Substitutions in a minibinder for a cyanobacterial DUF3124 domain

The target is a DUF3124 domain-containing protein from Cyanophyceae.

Target sequence: MPSLRPIWLCGLLLTTSVGFLSLDGSPAIARRREAPKVVRVTDVQLQSENIAGVWYHRLTGRVRNETATPARNVQIYYEIYDPTSQRLLEAGSTQLRNRVINSEGEAEFLVIPNTGGHVKITLVEWLSGDREYRSFQQMQEFPQ

Starting binder sequence: MRTIVGATAVPVSEVKSPAELIRQFERDLIRLGIMPDDPDDDERNEIKIIPLGDIYYLYYLRV

The two are predicted to dock like this:
Amino acid sequence: MPSLRPIWLCGLLLTTSVGFLSLDGSPAIARRREAPKVVRVTDVQLQSENIAGVWYHRLTGRVRNETATPARNVQIYYEIYDPTSQRLLEAGSTQLRNRVINSEGEAEFLVIPNTGGHVKITLVEWLSGDREYRSFQQMQEFPQ
Amino acid sequence: MRTIVGATAVPVSEVKSPAELIRQFERDLIRLGIMPDDPDDDERNEIKIIPLGDIYYLYYLRV
């Protein structure tokens, strides 16, 4: 009964060595983990404030152009959900005040929503430097 | 101050995603001449969806 253990060790070493010396095995793991080059939203905050008995809400964030070309007419899509029920409370879009964000540049946006809640950035759209439509389905939640 | 410039209502059951609904509304507003189709327009354009019951209410807002 104990004669089976050495066979297992030999088989394990063979499979590990052969399995990942493929010519382009490296691209499968390391290169695919790099983030895509897109226009991306970061630093999203939804702040609520009561002034004289009235609630005000401010949705802010940053936009970074990770692409190699200028990004024009950047438009941000958001959704606000009730954290308890997960029902949609508001959705919307806003166009950045900056008409162009140069490569590696950043800009900010502000939205005044009708509600607080859990924010999701769903879609970013822009025109590339050659006026071609581009988009990124970010689909990212920014919890408070 | 934001001003409502255009509005519509769509049953929730007819909508696949809020983002797609906003894009369709934007195309309609451009076709009707209500929203400019000029990428260099410096007015901020906002669209909002407010769910109420089984209806999505959409508003095009100018700031």

All structures here are modelled, and every effect on binding is predicted from them rather than measured.

The starting binder serves as the first template. The first design carries P51F in the binder's second strand, where the proline rests against target L88 and L89. Predicted affinity falls sharply. The phenylalanine reaches L88 but not L89, and neighbouring binder I50 loses its contact with target E90. A compact proline probably fits this spot in a way that a projecting aromatic ring cannot.

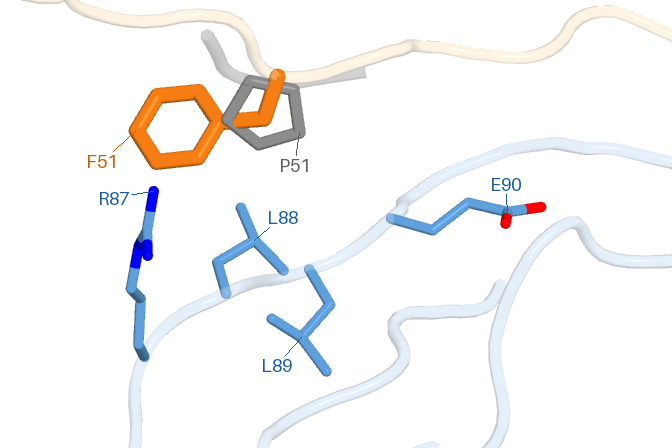
P51F near target L88, L89 and E90, with the old side chain gray, the new one orange and target residues blue. Here and below, any dashes link polar atoms that lie close in one sampled model; the text counts only contacts that most of the models share.

In the same strand, I47V shortens a residue whose backbone hydrogen-bonds to that of target S93. The calculation disfavors it. Valine keeps the bond, but the binder shifts: its R23 gains a hydrogen bond to target Y133, while its N45 loses backbone pairing with target Q95. The isoleucine side chain has no steady target contact, so its bulk may matter indirectly, by helping to position the strand.

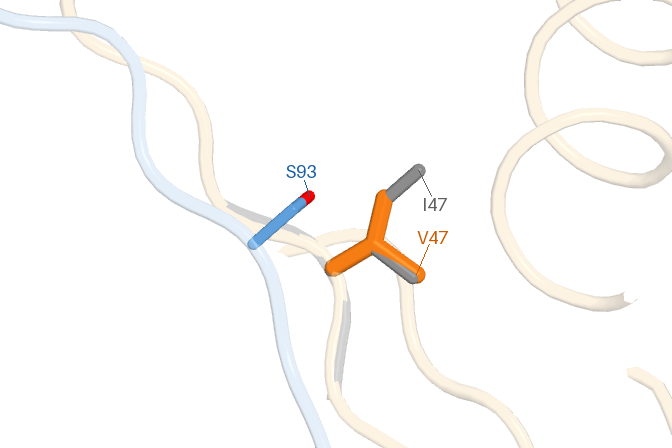
I47V beside target S93, with the old binder laid onto the new pose.

Binder I49 also pairs through its backbone, with target A91, and its side chain packs against the same alanine. With I49N, predicted binding is greatly reduced, and the model finds no reliable placement for the binder. Asparagine is polar and less suited to a strand than isoleucine, so it plausibly undermines both the packing and the pairing.

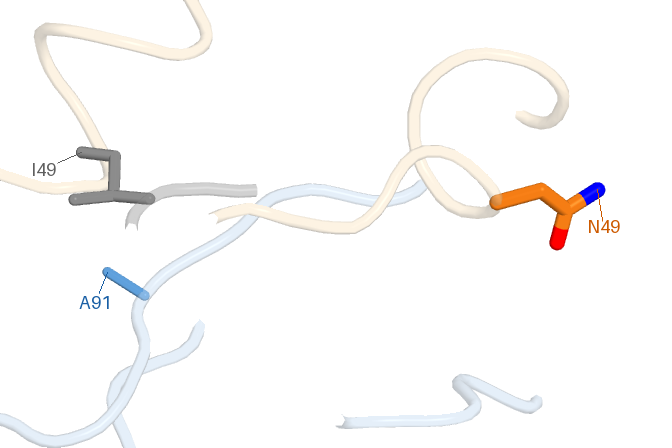
I49N and target A91, with the variant laid onto the template's pose.

The substitution I22W lies in the binder's first helix, where isoleucine sits against target Y77, G92 and S93. This design is strongly disfavored by the calculation, and its binding geometry is uncertain. Glycine and serine leave a low patch beside the tyrosine that an aliphatic side chain can cover. Tryptophan may be too large to do so without displacing the helix.

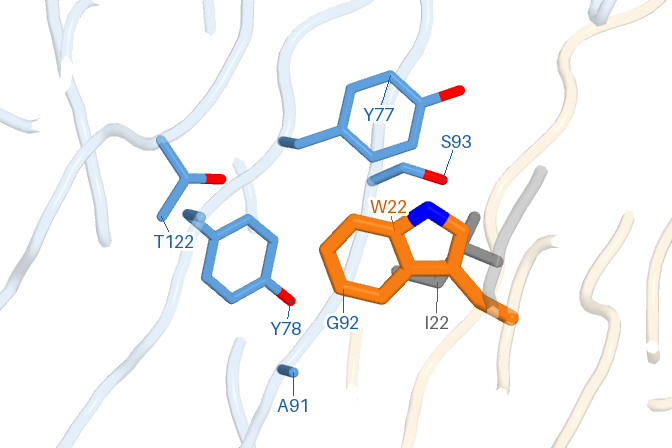
I22W among target residues including Y77, G92 and S93.

The next design combines R2S and I47L. Binder R2, in a loop, leans on target I112, and I47 makes the backbone bond to target S93. Predicted binding is essentially unchanged, and the template stays. Serine makes no lasting contact, leucine preserves the backbone bond, and binder I22 picks up target A91. The pairing of binder N45 with target Q95 disappears again, so that loss alone is unlikely to explain the valine result. Position 47 may simply need a side chain of isoleucine's size, though the accompanying substitution clouds the comparison.

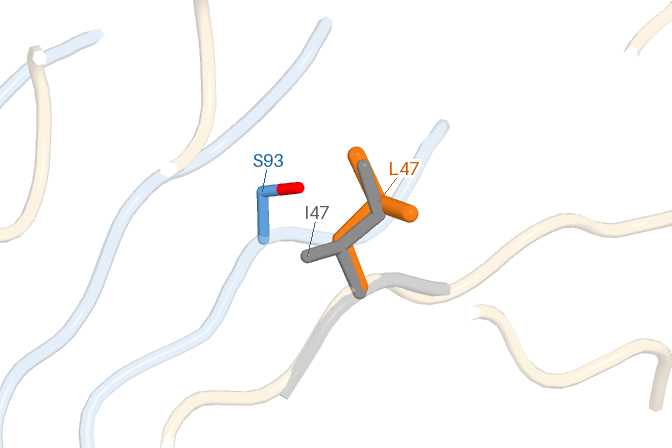
I47L beside target S93.

P18Q and E26H both alter the first helix. Binder P18 packs against target E79 and A91, while binder E26 hydrogen-bonds to target Q75 and lies near the like charge of target E125. Predicted affinity falls. In a shifted pose, the glutamine touches target L88 and A91, binder A19 meets target L123, and the histidine has no stable partner. Any relief from repulsion seems to be outweighed, perhaps by the lost bond to Q75, but the two substitutions cannot be judged separately.

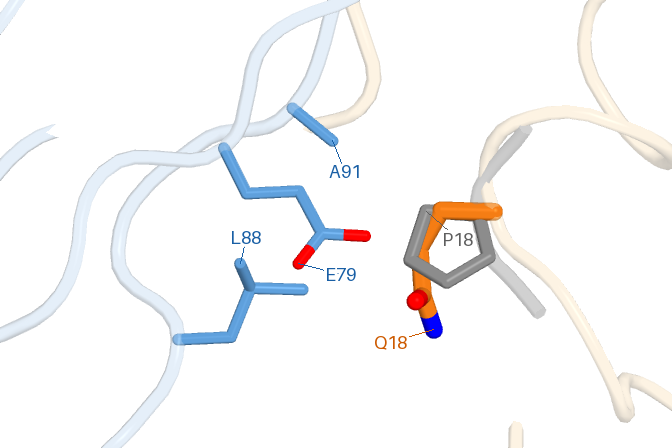
P18Q with target E79, L88 and A91.

Back in the second strand, E46Y replaces a glutamate that lies against target T94. Predicted binding is reduced. The tyrosine touches both T94 and target V111, yet binder K48 loses its salt bridge to target E90, and binder N45 its pairing with target Q95. The ring appears to gain its extra packing at the expense of polar interactions along the strand.

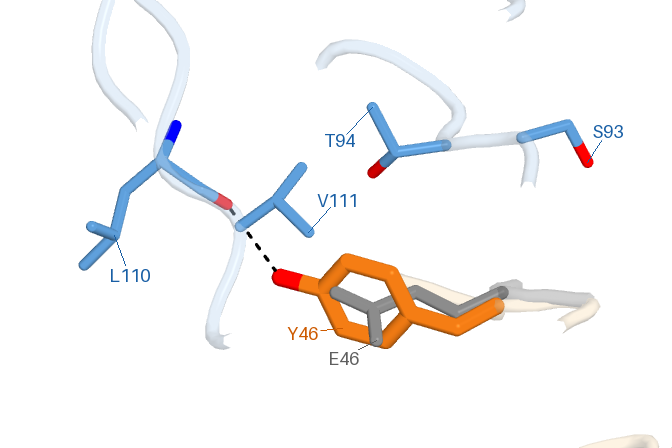
E46Y near target S93, T94, L110 and V111.

R23S trims a helix residue that packs against target Y77 and L123 and forms a salt bridge with target E125. The fall in predicted affinity is steep, and no dependable complex emerges. Serine is probably too short either to cover the tyrosine or to reach the glutamate, and it is also a poorer helix former.

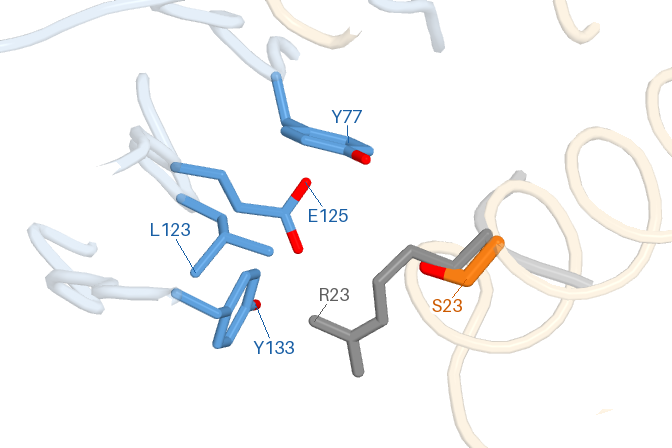
R23S with target Y77, L123, E125 and Y133, the variant laid onto the template's pose.

Another design joins P39A to I49F. The backbone of binder P39, in a loop, hydrogen-bonds to target N73, and I49 pairs with and packs against target A91. The calculation heavily disfavors the combination and cannot settle on a pose. Phenylalanine may crowd the site, and alanine may loosen the loop. Together with I49N, this hints that position 49 needs the right shape as well as hydrophobicity, although P39A could share the responsibility.

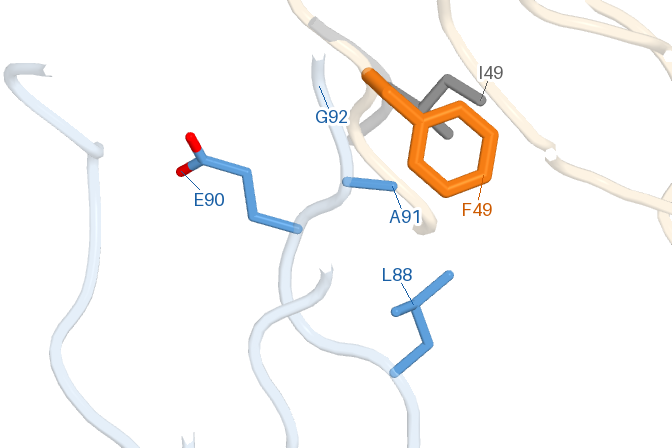
I49F near target L88, E90, A91 and G92, with the variant laid onto the template's pose.

E26R is tried together with D38E. Binder E26 is the helix residue bonded to target Q75 and close to target E125, whereas D38 is a loop residue without a steady target contact. Predicted affinity rises, and this design becomes the template, carrying both substitutions forward. The arginine packs against Q75 and hydrogen-bonds to target Y77 and S93, while E38 remains unengaged. As the pose shifts, the backbones of binder D40 and E43 bond to target Q95 and T94, and E43 meets target R97, although the N45 pairing is lost. Replacing an acid near E125 with a long hydrogen-bond donor is the likeliest source of the gain, but no design isolates it.

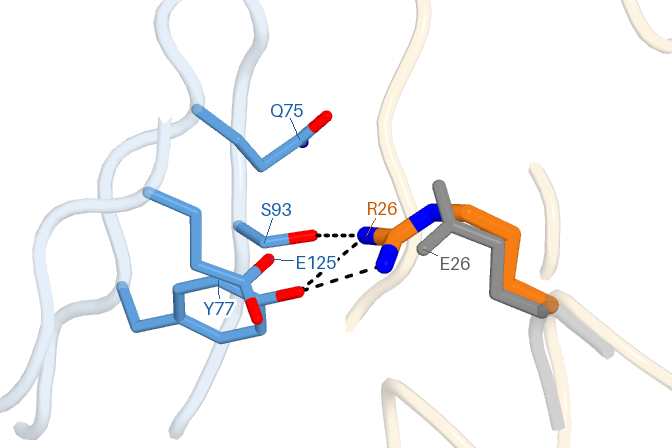
E26R with target Q75, Y77, S93 and E125.

On the new template, K48A removes a strand lysine that packs against target E90, forms a salt bridge with it and hydrogen-bonds to the backbone of target I112. The design is disfavored by the calculation. Alanine only grazes target E90, A91 and G92. The binder moves, exchanging several loop contacts, and its R26 lets go of target Y77. The lysine's length and charge probably help anchor this part of the strand.

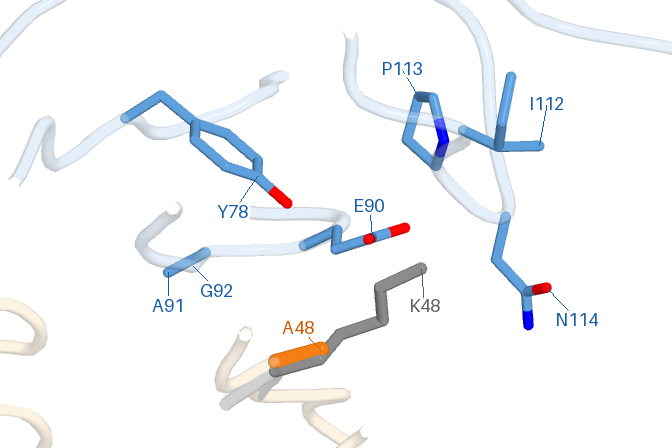
K48A near target residues including E90, A91, G92 and I112.

I22W is now applied to this template, in which the isoleucine contacts target Y77 and G92. Once more, predicted binding is greatly reduced. This time a pose is obtained, with tryptophan against target Y77, G92 and S93, but the binder is displaced. Its P18 leaves target E79, and its R26 loses contacts with target Q75 and Y77. This supports the inference that the large ring costs the helix its seating.

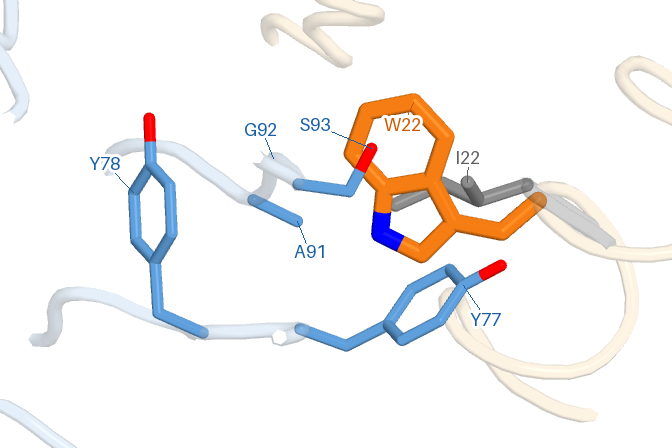
I22W near target Y77, G92 and S93, with the old binder laid onto the new pose.

R26K exchanges the arginine that contacts target Q75, Y77 and S93 for the other long basic residue. Predicted affinity holds about level, and the template keeps arginine. Lysine hydrogen-bonds to the same target residues, although the backbone bonds from binder D40 and E43 disappear. A long, positively charged donor seems to be enough here, with no special need for a guanidinium group.

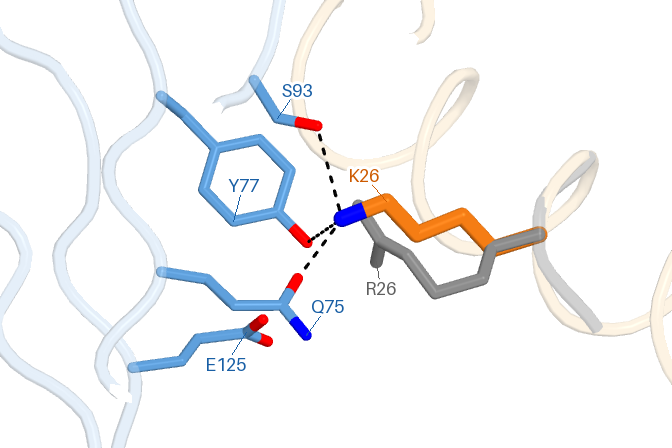
R26K with target Q75, Y77, S93 and E125.

Binder A19, in the first helix, nestles against target Y77 and L123, and A19D puts a carboxylate in its place. Predicted affinity drops steeply, and the model cannot place the binder with confidence. The likely cost is burying a charge against nonpolar side chains, perhaps compounded by the nearby acid of target E79.

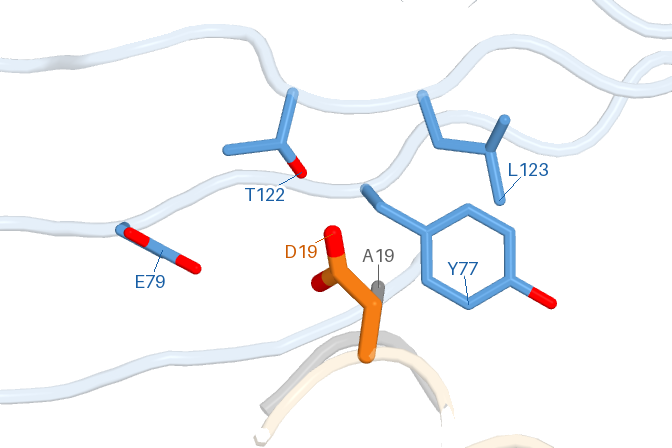
A19D near target Y77, E79, T122 and L123, with the variant laid onto the template's pose.

R23Q alters the arginine that, in this template, lies on target Y77 and forms a salt bridge with target E125. The calculation shows no clear preference, so arginine is retained. Glutamine still packs against Y77 and hydrogen-bonds to E125, and binder P18 gains contact with target A91. Set beside the serine result on the earlier template, this suggests that reach and a donor tip matter more than formal charge.

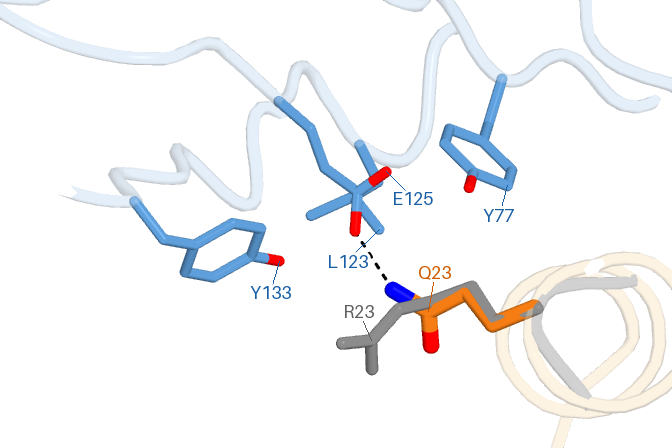
R23Q with target Y77, L123, E125 and Y133.

Y60G removes a tyrosine from the binder's third strand that has no persistent contact with the target. Predicted binding is improved, and this design becomes the template. Glycine makes no contact either, but the pose shifts. Binder R2 meets target I112, binder R23 meets target L123, and binder R26 hydrogen-bonds to target Q75 while giving up its bond to target Y77. Binder A19 also leaves Y77, and P39 leaves target N73. These exchanges do not clearly explain the gain, which may come indirectly from the way the binder's own fold settles.

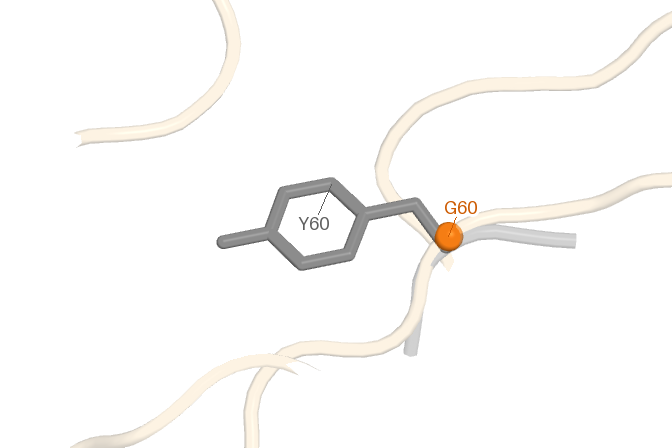
Y60G, with the old binder laid onto the new pose and no target residue close enough to draw.

P18V replaces the helix proline that touches target E79. Predicted binding is about the same, and the proline stays. Valine rests on target L88 instead, while binder R23 loses target L123 and binder Y59 loses a hydrogen bond to target N114. The position appears to accept either small nonpolar residue.

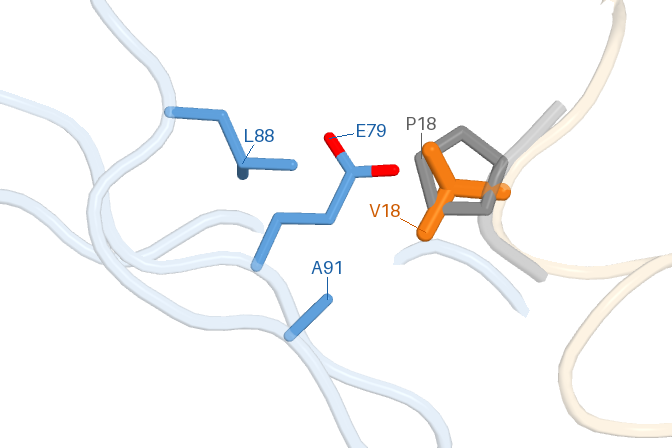
P18V with target E79, L88 and A91.

The best design overall carries E26R, D38E and Y60G. Its predicted binding is greatly improved over the starting binder, and its interface is modelled with confidence.

Final binder sequence: MRTIVGATAVPVSEVKSPAELIRQFRRDLIRLGIMPDEPDDDERNEIKIIPLGDIYYLYGLRV

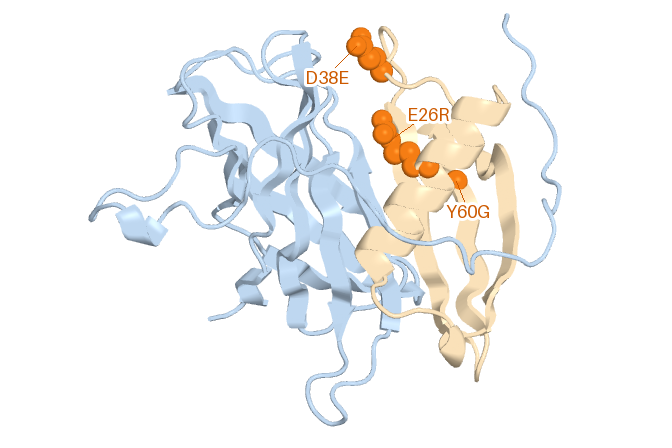
The final complex, with the target pale blue, the binder pale orange and the side chains that differ from the start as orange spheres.

The predictions favor a binder that lays a strand along the target's own, pairing the backbones of binder N45, I47 and I49 with target Q95, S93 and A91. Along this strand they favor isoleucine, or possibly leucine, at 47, isoleucine at 49, lysine at 48 for target E90, and proline at 51 against target L88 and L89. In the final model, the preceding loop adds polar contacts with target N73, R97 and R99.

On the binder's helix, the calculations favor a small nonpolar residue at 18, alanine at 19 and isoleucine at 22 beside target Y77. Position 23 needs a long donor, arginine or glutamine, to reach target E125, and position 26 does best with arginine or lysine near target Q75. Away from the interface, glycine is favored over tyrosine at 60. The changes to avoid, as predicted, are bulky rings at 22, 46, 51 and probably 49, an acid at 19, asparagine at 49, and short side chains at 23, 47 and 48.